Interviewer: The target is EsiB, a secretory immunoglobulin A-binding protein from Acidithiobacillus: MTNMPGKQFIFMCGLMLMPIGAMASSDATSALSSSSVTAHTLANWRAGAEHGYGPDQYRLGLAYATGDGVPQNLSEAAYWWRKSADNLYPQAELMMGNAYAHGWGVSRDINRAIHWWKTAARSEAADVARRAQFLLDSAA

The starting binder is a nanobody: QLQLVESGGGLVQAGGSLRLSCTASGSAYGMGWFRQGPGKEREFVAYINFLLDKTYYADSVKGRFTISRDNAKNTLYLQMNSLKSEDTAVYYCAAIRREPGADEVWGKGTRVTVSS

The predicted pose of the binder on its target:
């Protein structure tokens, strides 16, 4: 089980830096600890996710990984990301690689990480493919 | 950029049928239908994953609605039979575009009203 707060998990996983000043104030701490996902939005994602809609499966996984609208649960995050990847959603293929590389909701396994990154690198979604290739190159 | 144009909405008597169409200007990983009824939240209706050739339906429409596509026309259909008043909603076409990042694209919606 990870000890990281959900918003810091996004910061570490999302490949984007949060401004340091925003994290230093009580207003920024309040914004980081408050849910940005409404119960309405989560219900819509859950409905799509249960019916094979890859984007919603991916979003539900992110919600569990960060504890946004639900209690943080990396095992649930990995479960939904895997379902999304099995539906050939490119962002989830990339995320499964990252999950195995860092042990997010799965046992750390660099060989499985490389397998998923190779899958993502073949995607027609060029932004995903470029990021996956960068990760493959970095792992060599 | 991928564009989606819906048509086929209208007023229909309960028990009747309508066919919705959604024409896409480009290729997608999959396409589907969502709907939002008066005072209700948006909900999933049906989806085709084009890569896996699999179709999915919400429990509330199974057996009454059929999703299909015409590859030559790049058009998605929703055949709606045995319509009920609770099917009254704005129906939205959605697609997962292939480039650049597999983003969702949404149509502007088409209104279906089922009168009793």
């Amino acid at each position: 089980m990870t000890n990281m707060p959900g918003k810091q998990f996004i910061f570490m996983c999302g490949l984007m830096l949060m401004p340091i000043g925003a994290m230093a104030s009580s207003d920024a701490t309040s914004a980081l600890s408050s849910s940005s996902v409404t119960a309405h939005t989560l219900a819509n994602w859950r409905a799509g996710a249960e019916h094979g809609y890859g984007p919603d499966q991916y979003r539900l996984g992110l919600a569990y990984a960060t504890g946004d609208g639900v209690p943080q649960n990396l095992s649930e995050a990995a479960y939904w990301w895997r379902k999304s990847a099995d539906n050939l959603y490119p962002q989830a293929e990339l995320m499964m690689g990252n999950a195995y590389a860092h042990g997010w909701g799965v046992s750390r396994d660099i060989n499985r990480a490389i397998h998923w990154w190779k899958t993502a690198a073949r995607s027609e979604a060029a932004d995903v493919a470029r990021r996956a290739q960068f990760l493959l190159d970095s792992a060599a | 950029q991928l564009q989606l144009v819906e048509s086929g909405g209208g007023l229909v008597q309960a028990g009747g049928s309508l066919r919705l169409s959604c024409t896409a200007s480009g290729s997608a990983y999959g396409m589907g239908w969502f709907r939002q009824g008066p005072g209700k939240e948006r909900e999933f209706v049906a989806y085709i994953n084009f890569l896996l050739d699999k179709t999915y339906y919400a429990d509330s429409v199974k057996g009454r609605f059929t999703i299909s596509r015409d590859n030559a026309k790049n058009t998605l259909y929703l055949q709606m039979n045995s319509l009920k008043s609770e099917d009254t909603a704005v129906y939205y076409c959605a697609a997962i575009r292939r480039e650049p990042g597999a983003d969702e694209v949404w149509g502007k919606g088409t209104r279906v009203t089922v009168s009793s």

How does it sit?

Designer: Every structure and outcome here is a computational prediction, not a measurement. Numbering is sequential along each chain, without an antibody scheme. The binder's third loop, CDR3, reaches from target Tyr53 and Arg59 across Tyr89 to Glu124 through Asp127. CDR1 meets target Pro90, CDR2 covers Asn87 and Leu88, and the framework rests against His40, His51 and Tyr53.

Interviewer: What does the substitution I96S do?

Designer: Binder Ile96, in CDR3, nestles against target Tyr53, Pro55 and Tyr89. With serine, predicted affinity falls sharply, and no reliable pose emerges. A small polar group probably leaves those rings poorly covered.

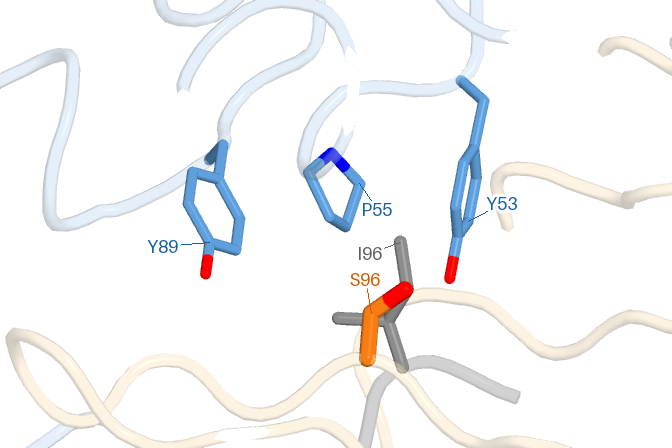
I96S, with the old side chain gray, the new one orange, and target Tyr53, Pro55 and Tyr89 blue. Dashes in these pictures mark polar contacts in a single prediction; a bond that most other predictions lack is treated as absent in the text.

Interviewer: And I96Y, against the same three rings?

Designer: That candidate scores far below the parent, the best design so far, and cannot be placed with confidence. Tyrosine may be too bulky for the space isoleucine fills.

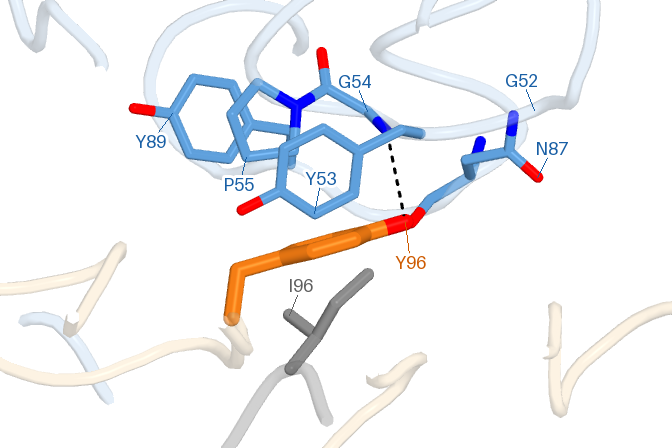
I96Y among target residues including Tyr53, Pro55 and Tyr89.

Interviewer: What about E104S, late in CDR3?

Designer: Binder Glu104 forms a salt bridge with target Arg59 and hydrogen-bonds to Tyr53, though it lies near the like-charged Asp56. Serine ranks far worse, with no dependable pose. Losing the bridge probably outweighs any relief from repulsion.

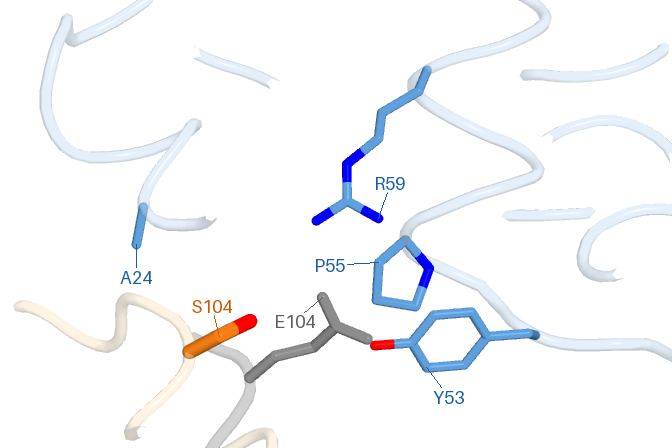
E104S with target Tyr53, Pro55 and Arg59.

Interviewer: How does Y47L+P100V fare?

Designer: Binder Tyr47, bordering CDR2, leans on target Tyr53, while Pro100 in CDR3 pairs its backbone with those of target Ala126 and Asp127. Predicted affinity is much lower, and the placement is uncertain. Either substitution could be responsible.

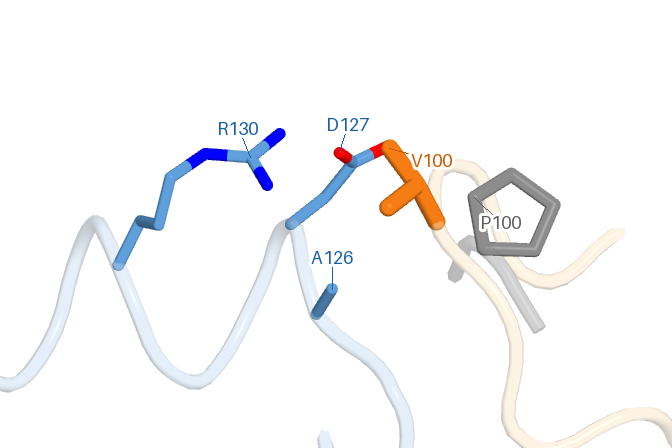
P100V laid onto the parent's pose, near target Ala126, Asp127 and Arg130.

Interviewer: And L51W in CDR2?

Designer: Binder Leu51 touches target Leu88. The tryptophan candidate ranks far worse and has no convincing pose. Its large ring may fit badly where two leucines meet.

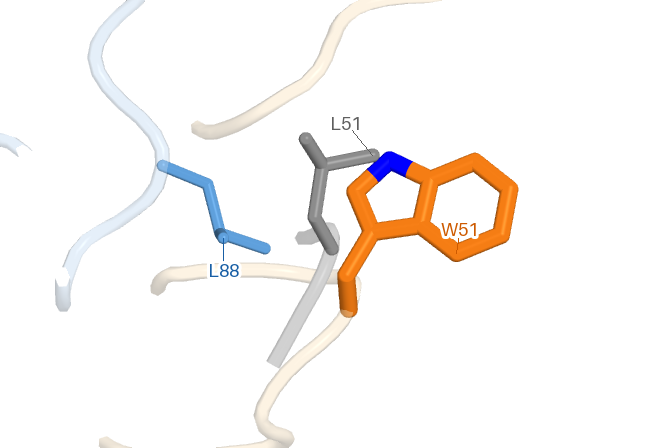
L51W beside target Leu88.

Interviewer: What happens with Y56N?

Designer: Binder Tyr56, just past CDR2, lies over target His51 and Gly52 and hydrogen-bonds to Asn87. Predicted affinity is essentially unchanged, so the parent stays. Asparagine still touches target His51 and bonds to its backbone, which may compensate for the missing ring.

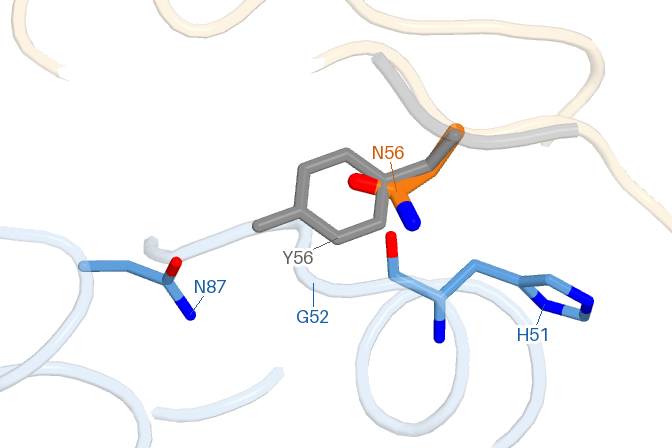
Y56N with target His51, Gly52 and Asn87.

Interviewer: Suppose that tyrosine changes as part of Y56L+A102L?

Designer: Binder Ala102, in CDR3, touches target Pro90 and bonds through its backbone to Tyr89. This pair scores far below the parent. Leu56 still covers target His51 and Gly52, and Leu102 reaches Tyr89, Pro90, Gln91 and Ala125. However, binder Pro100 loses its backbone bonds and Ile96 leaves target Tyr89. Extra bulk may displace CDR3, though neither substitution is isolated.

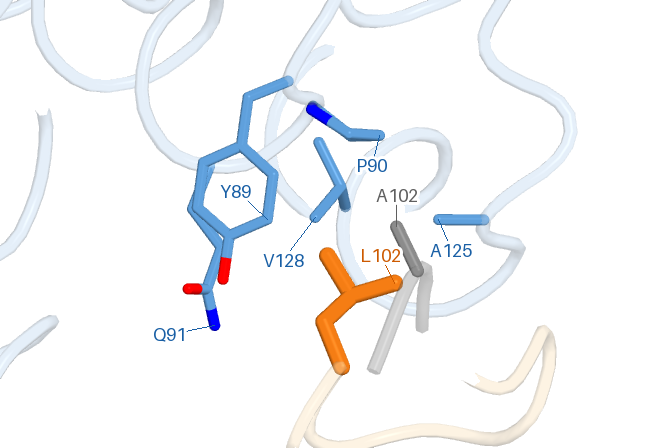
A102L with target Tyr89, Pro90, Gln91, Ala125 and Val128.

Interviewer: What of I96A, back at target Tyr53, Pro55 and Tyr89?

Designer: Predicted affinity falls steeply, leaving no trustworthy pose. Taken with serine and tyrosine, alanine suggests that this site needs a hydrophobic side chain of about isoleucine's size and shape.

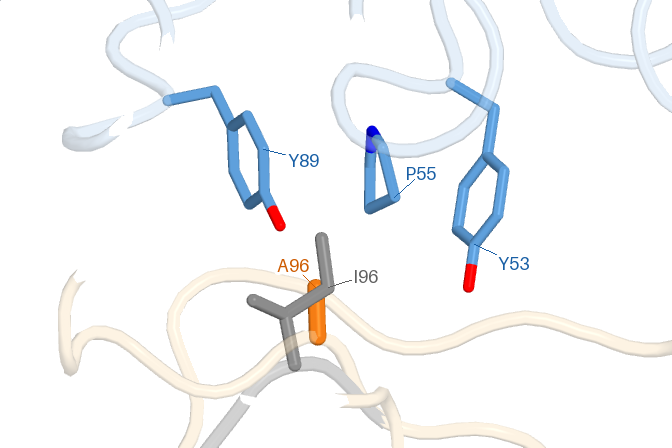
I96A laid onto the parent's pose, with target Tyr53, Pro55 and Tyr89.

Interviewer: How about Y29R+E99S?

Designer: Binder Tyr29, in CDR1, rests on target Pro90 and hydrogen-bonds to Ser123 and the Ala125 backbone. Glu99, in CDR3, only grazes target Glu124. Predicted affinity rises, and this candidate becomes the parent. Arg29 keeps the Pro90 contact and bonds to the target's Leu88 backbone, while Ser99 bonds to the Glu124 backbone. Binder Gly101 loses its bond to target Gln91. Both substitutions make the binder less negative near an acidic stretch, which may help, but their contributions cannot be separated here.

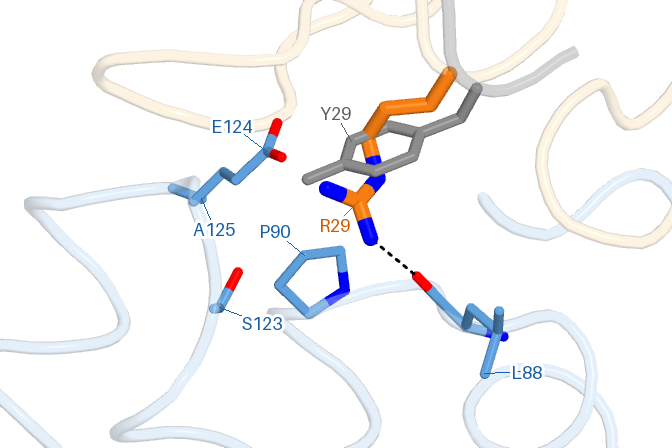
Y29R with target Leu88, Pro90, Ser123, Glu124 and Ala125.

Interviewer: What does N49F do to this parent?

Designer: Binder Asn49, in CDR2, hydrogen-bonds to the backbone of target Asn87. Phenylalanine ranks far worse, with no settled placement. It cannot make that bond and probably crowds the site.

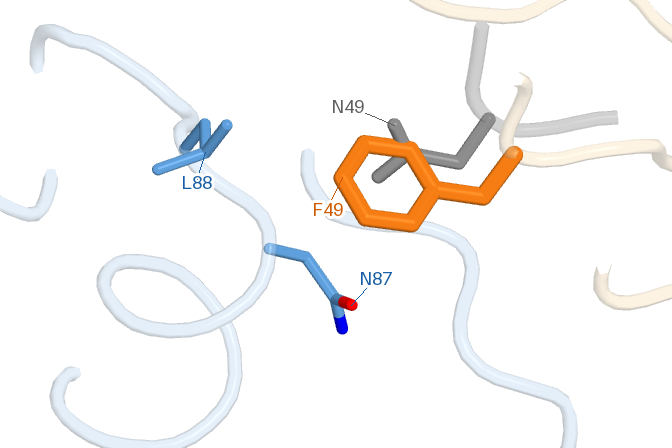
N49F beside target Asn87 and Leu88.

Interviewer: And S99W+E104V?

Designer: Binder Ser99 bonds to the target's Glu124 backbone, and Glu104 engages target Tyr53, Pro55 and Arg59. Predicted affinity is far lower, and the pose is unresolved. Losing the acid is a plausible cause given E104S, but tryptophan may contribute.

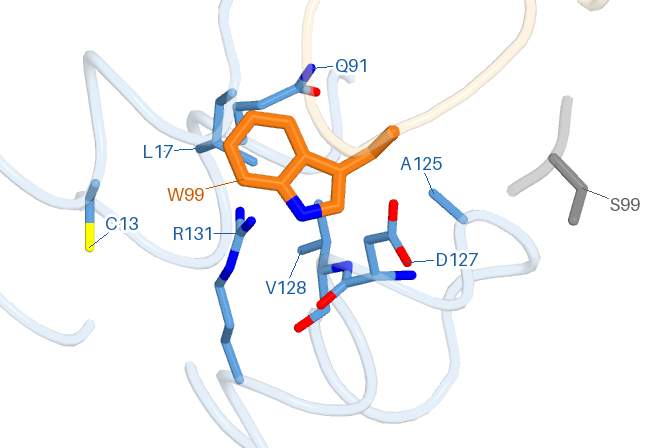
S99W laid onto the parent's pose, with target residues including Gln91, Ala125, Asp127 and Val128.

Interviewer: How does L51W fare in the current parent, where the leucine still meets target Leu88?

Designer: It again scores far below its parent. This time there is a pose, with tryptophan touching Leu88, so the contacts do not explain the drop.

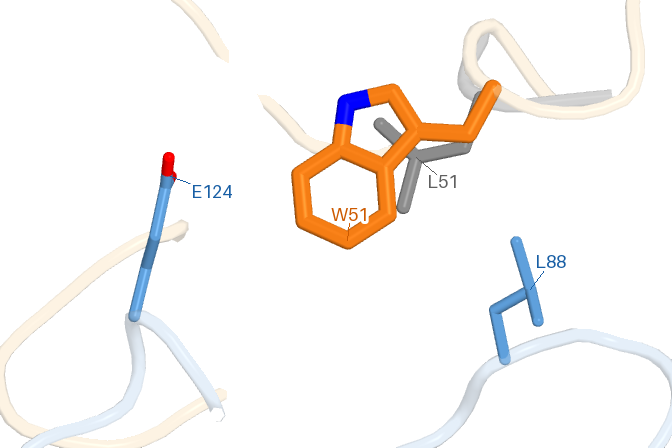
L51W with target Leu88 and Glu124.

Interviewer: What about L52F+D103N?

Designer: Binder Leu52, in CDR2, sits against target Asn87 and Leu88, while Asp103, in CDR3, just brushes Gln91. Predicted affinity falls a long way, and no clear pose forms. Crowding in CDR2 or the lost charge could be responsible.

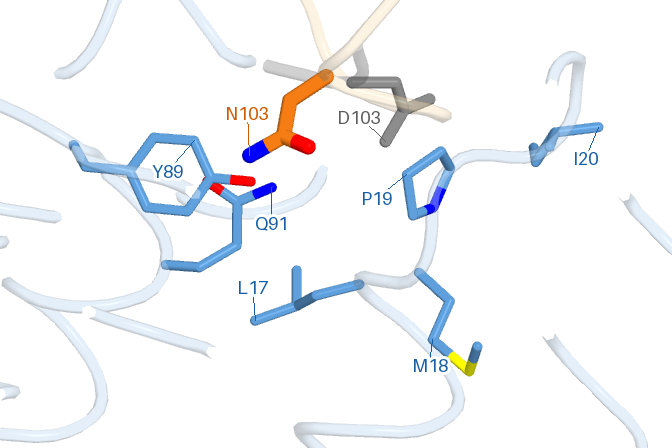
D103N laid onto the parent's pose, with target residues including Tyr89 and Gln91.

Interviewer: What comes of P100R?

Designer: Binder Pro100 makes backbone hydrogen bonds with target Ala126 and Asp127. Arginine ranks better and is carried forward. Those bonds persist, binder Gly101 regains its bond to target Gln91, and binder Phe44 reaches target Ala47, although Ser99 loses its bond. Unlike proline, arginine offers a backbone NH and more flexibility, which may ease the pairing. Its charge could also suit Asp127, though no salt bridge appears.

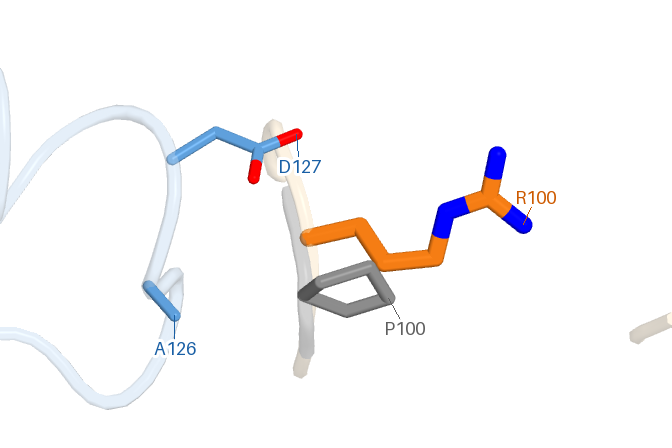
P100R beside target Ala126 and Asp127.

Interviewer: And R29Y, restoring the starting residue?

Designer: Binder Arg29 touches target Pro90 and bonds to the Leu88 backbone. With tyrosine, predicted affinity is much lower. It bonds to the target's Leu88 and Tyr89 backbones, but binder Arg100 and Gly101 lose their backbone bonds, despite new contacts elsewhere. Arginine at 29 therefore matters in this parent, perhaps by allowing CDR3 to stay seated.

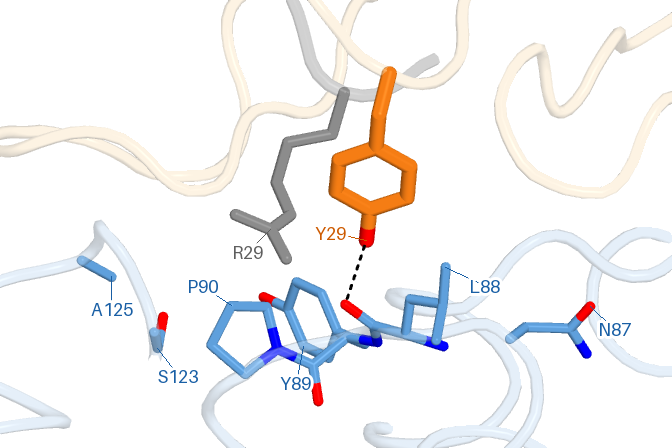
R29Y with target residues including Leu88, Tyr89 and Pro90.

Interviewer: What does E104D do?

Designer: Binder Glu104 bonds to target Tyr53 and bridges to Arg59, close to Asp56. Aspartate scores above the parent and is kept. It preserves those interactions, remains near Asp56, and also touches target Pro55. The shorter side chain may hold the same charge more snugly, although glutamate also reaches Pro55 in an earlier parent.

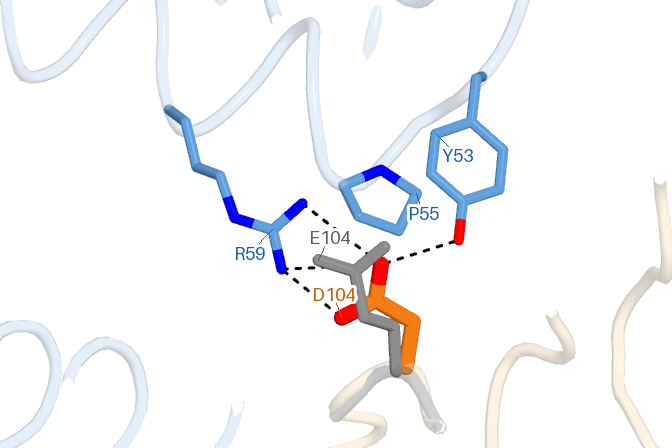
E104D, with the old binder laid onto the new pose, near target Tyr53, Pro55 and Arg59.

Interviewer: Which design comes out best overall?

Designer: The one carrying Y29R+E99S+P100R+E104D. Its predicted affinity is far higher than the starting design's, and its interface is modelled with confidence. Its sequence is: QLQLVESGGGLVQAGGSLRLSCTASGSARGMGWFRQGPGKEREFVAYINFLLDKTYYADSVKGRFTISRDNAKNTLYLQMNSLKSEDTAVYYCAAIRRSRGADDVWGKGTRVTVSS

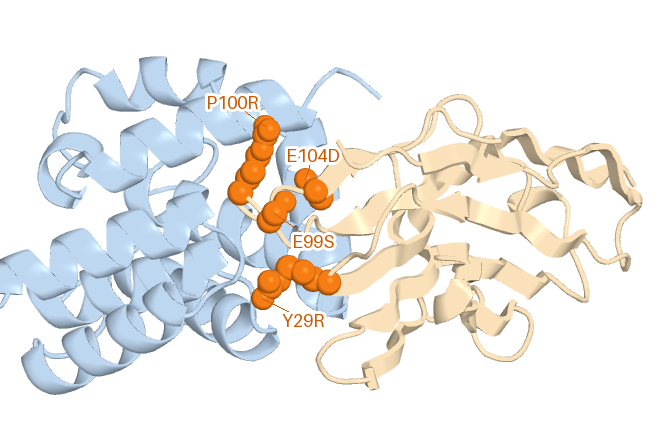
The final complex, with the target pale blue, the binder pale orange, and side chains that differ from the start as orange spheres.

Interviewer: So what does this target want from a binder?

Designer: The predictions favor a medium-sized, branched hydrophobic residue at binder position 96, with isoleucine fitting against target Tyr53, Pro55 and Tyr89. They favor an acid at 104, preferably aspartate, facing target Arg59 and Tyr53. Arginine is preferred at 29, beside target Leu88 and Pro90, and at 100, where CDR3 pairs with the target backbone at Ala126 and Asp127. Serine at 99 is compatible, though its own contribution is unknown.

Against target Asn87 and Leu88, they favor keeping binder Asn49, Leu51 and, less certainly, Leu52. Position 56 accepts tyrosine or asparagine. The changes they disfavor are shrinking or enlarging Ile96, removing the acid at 104, putting large aromatic rings at 49 or 51, and gaining local contacts at the expense of CDR3's backbone bonds.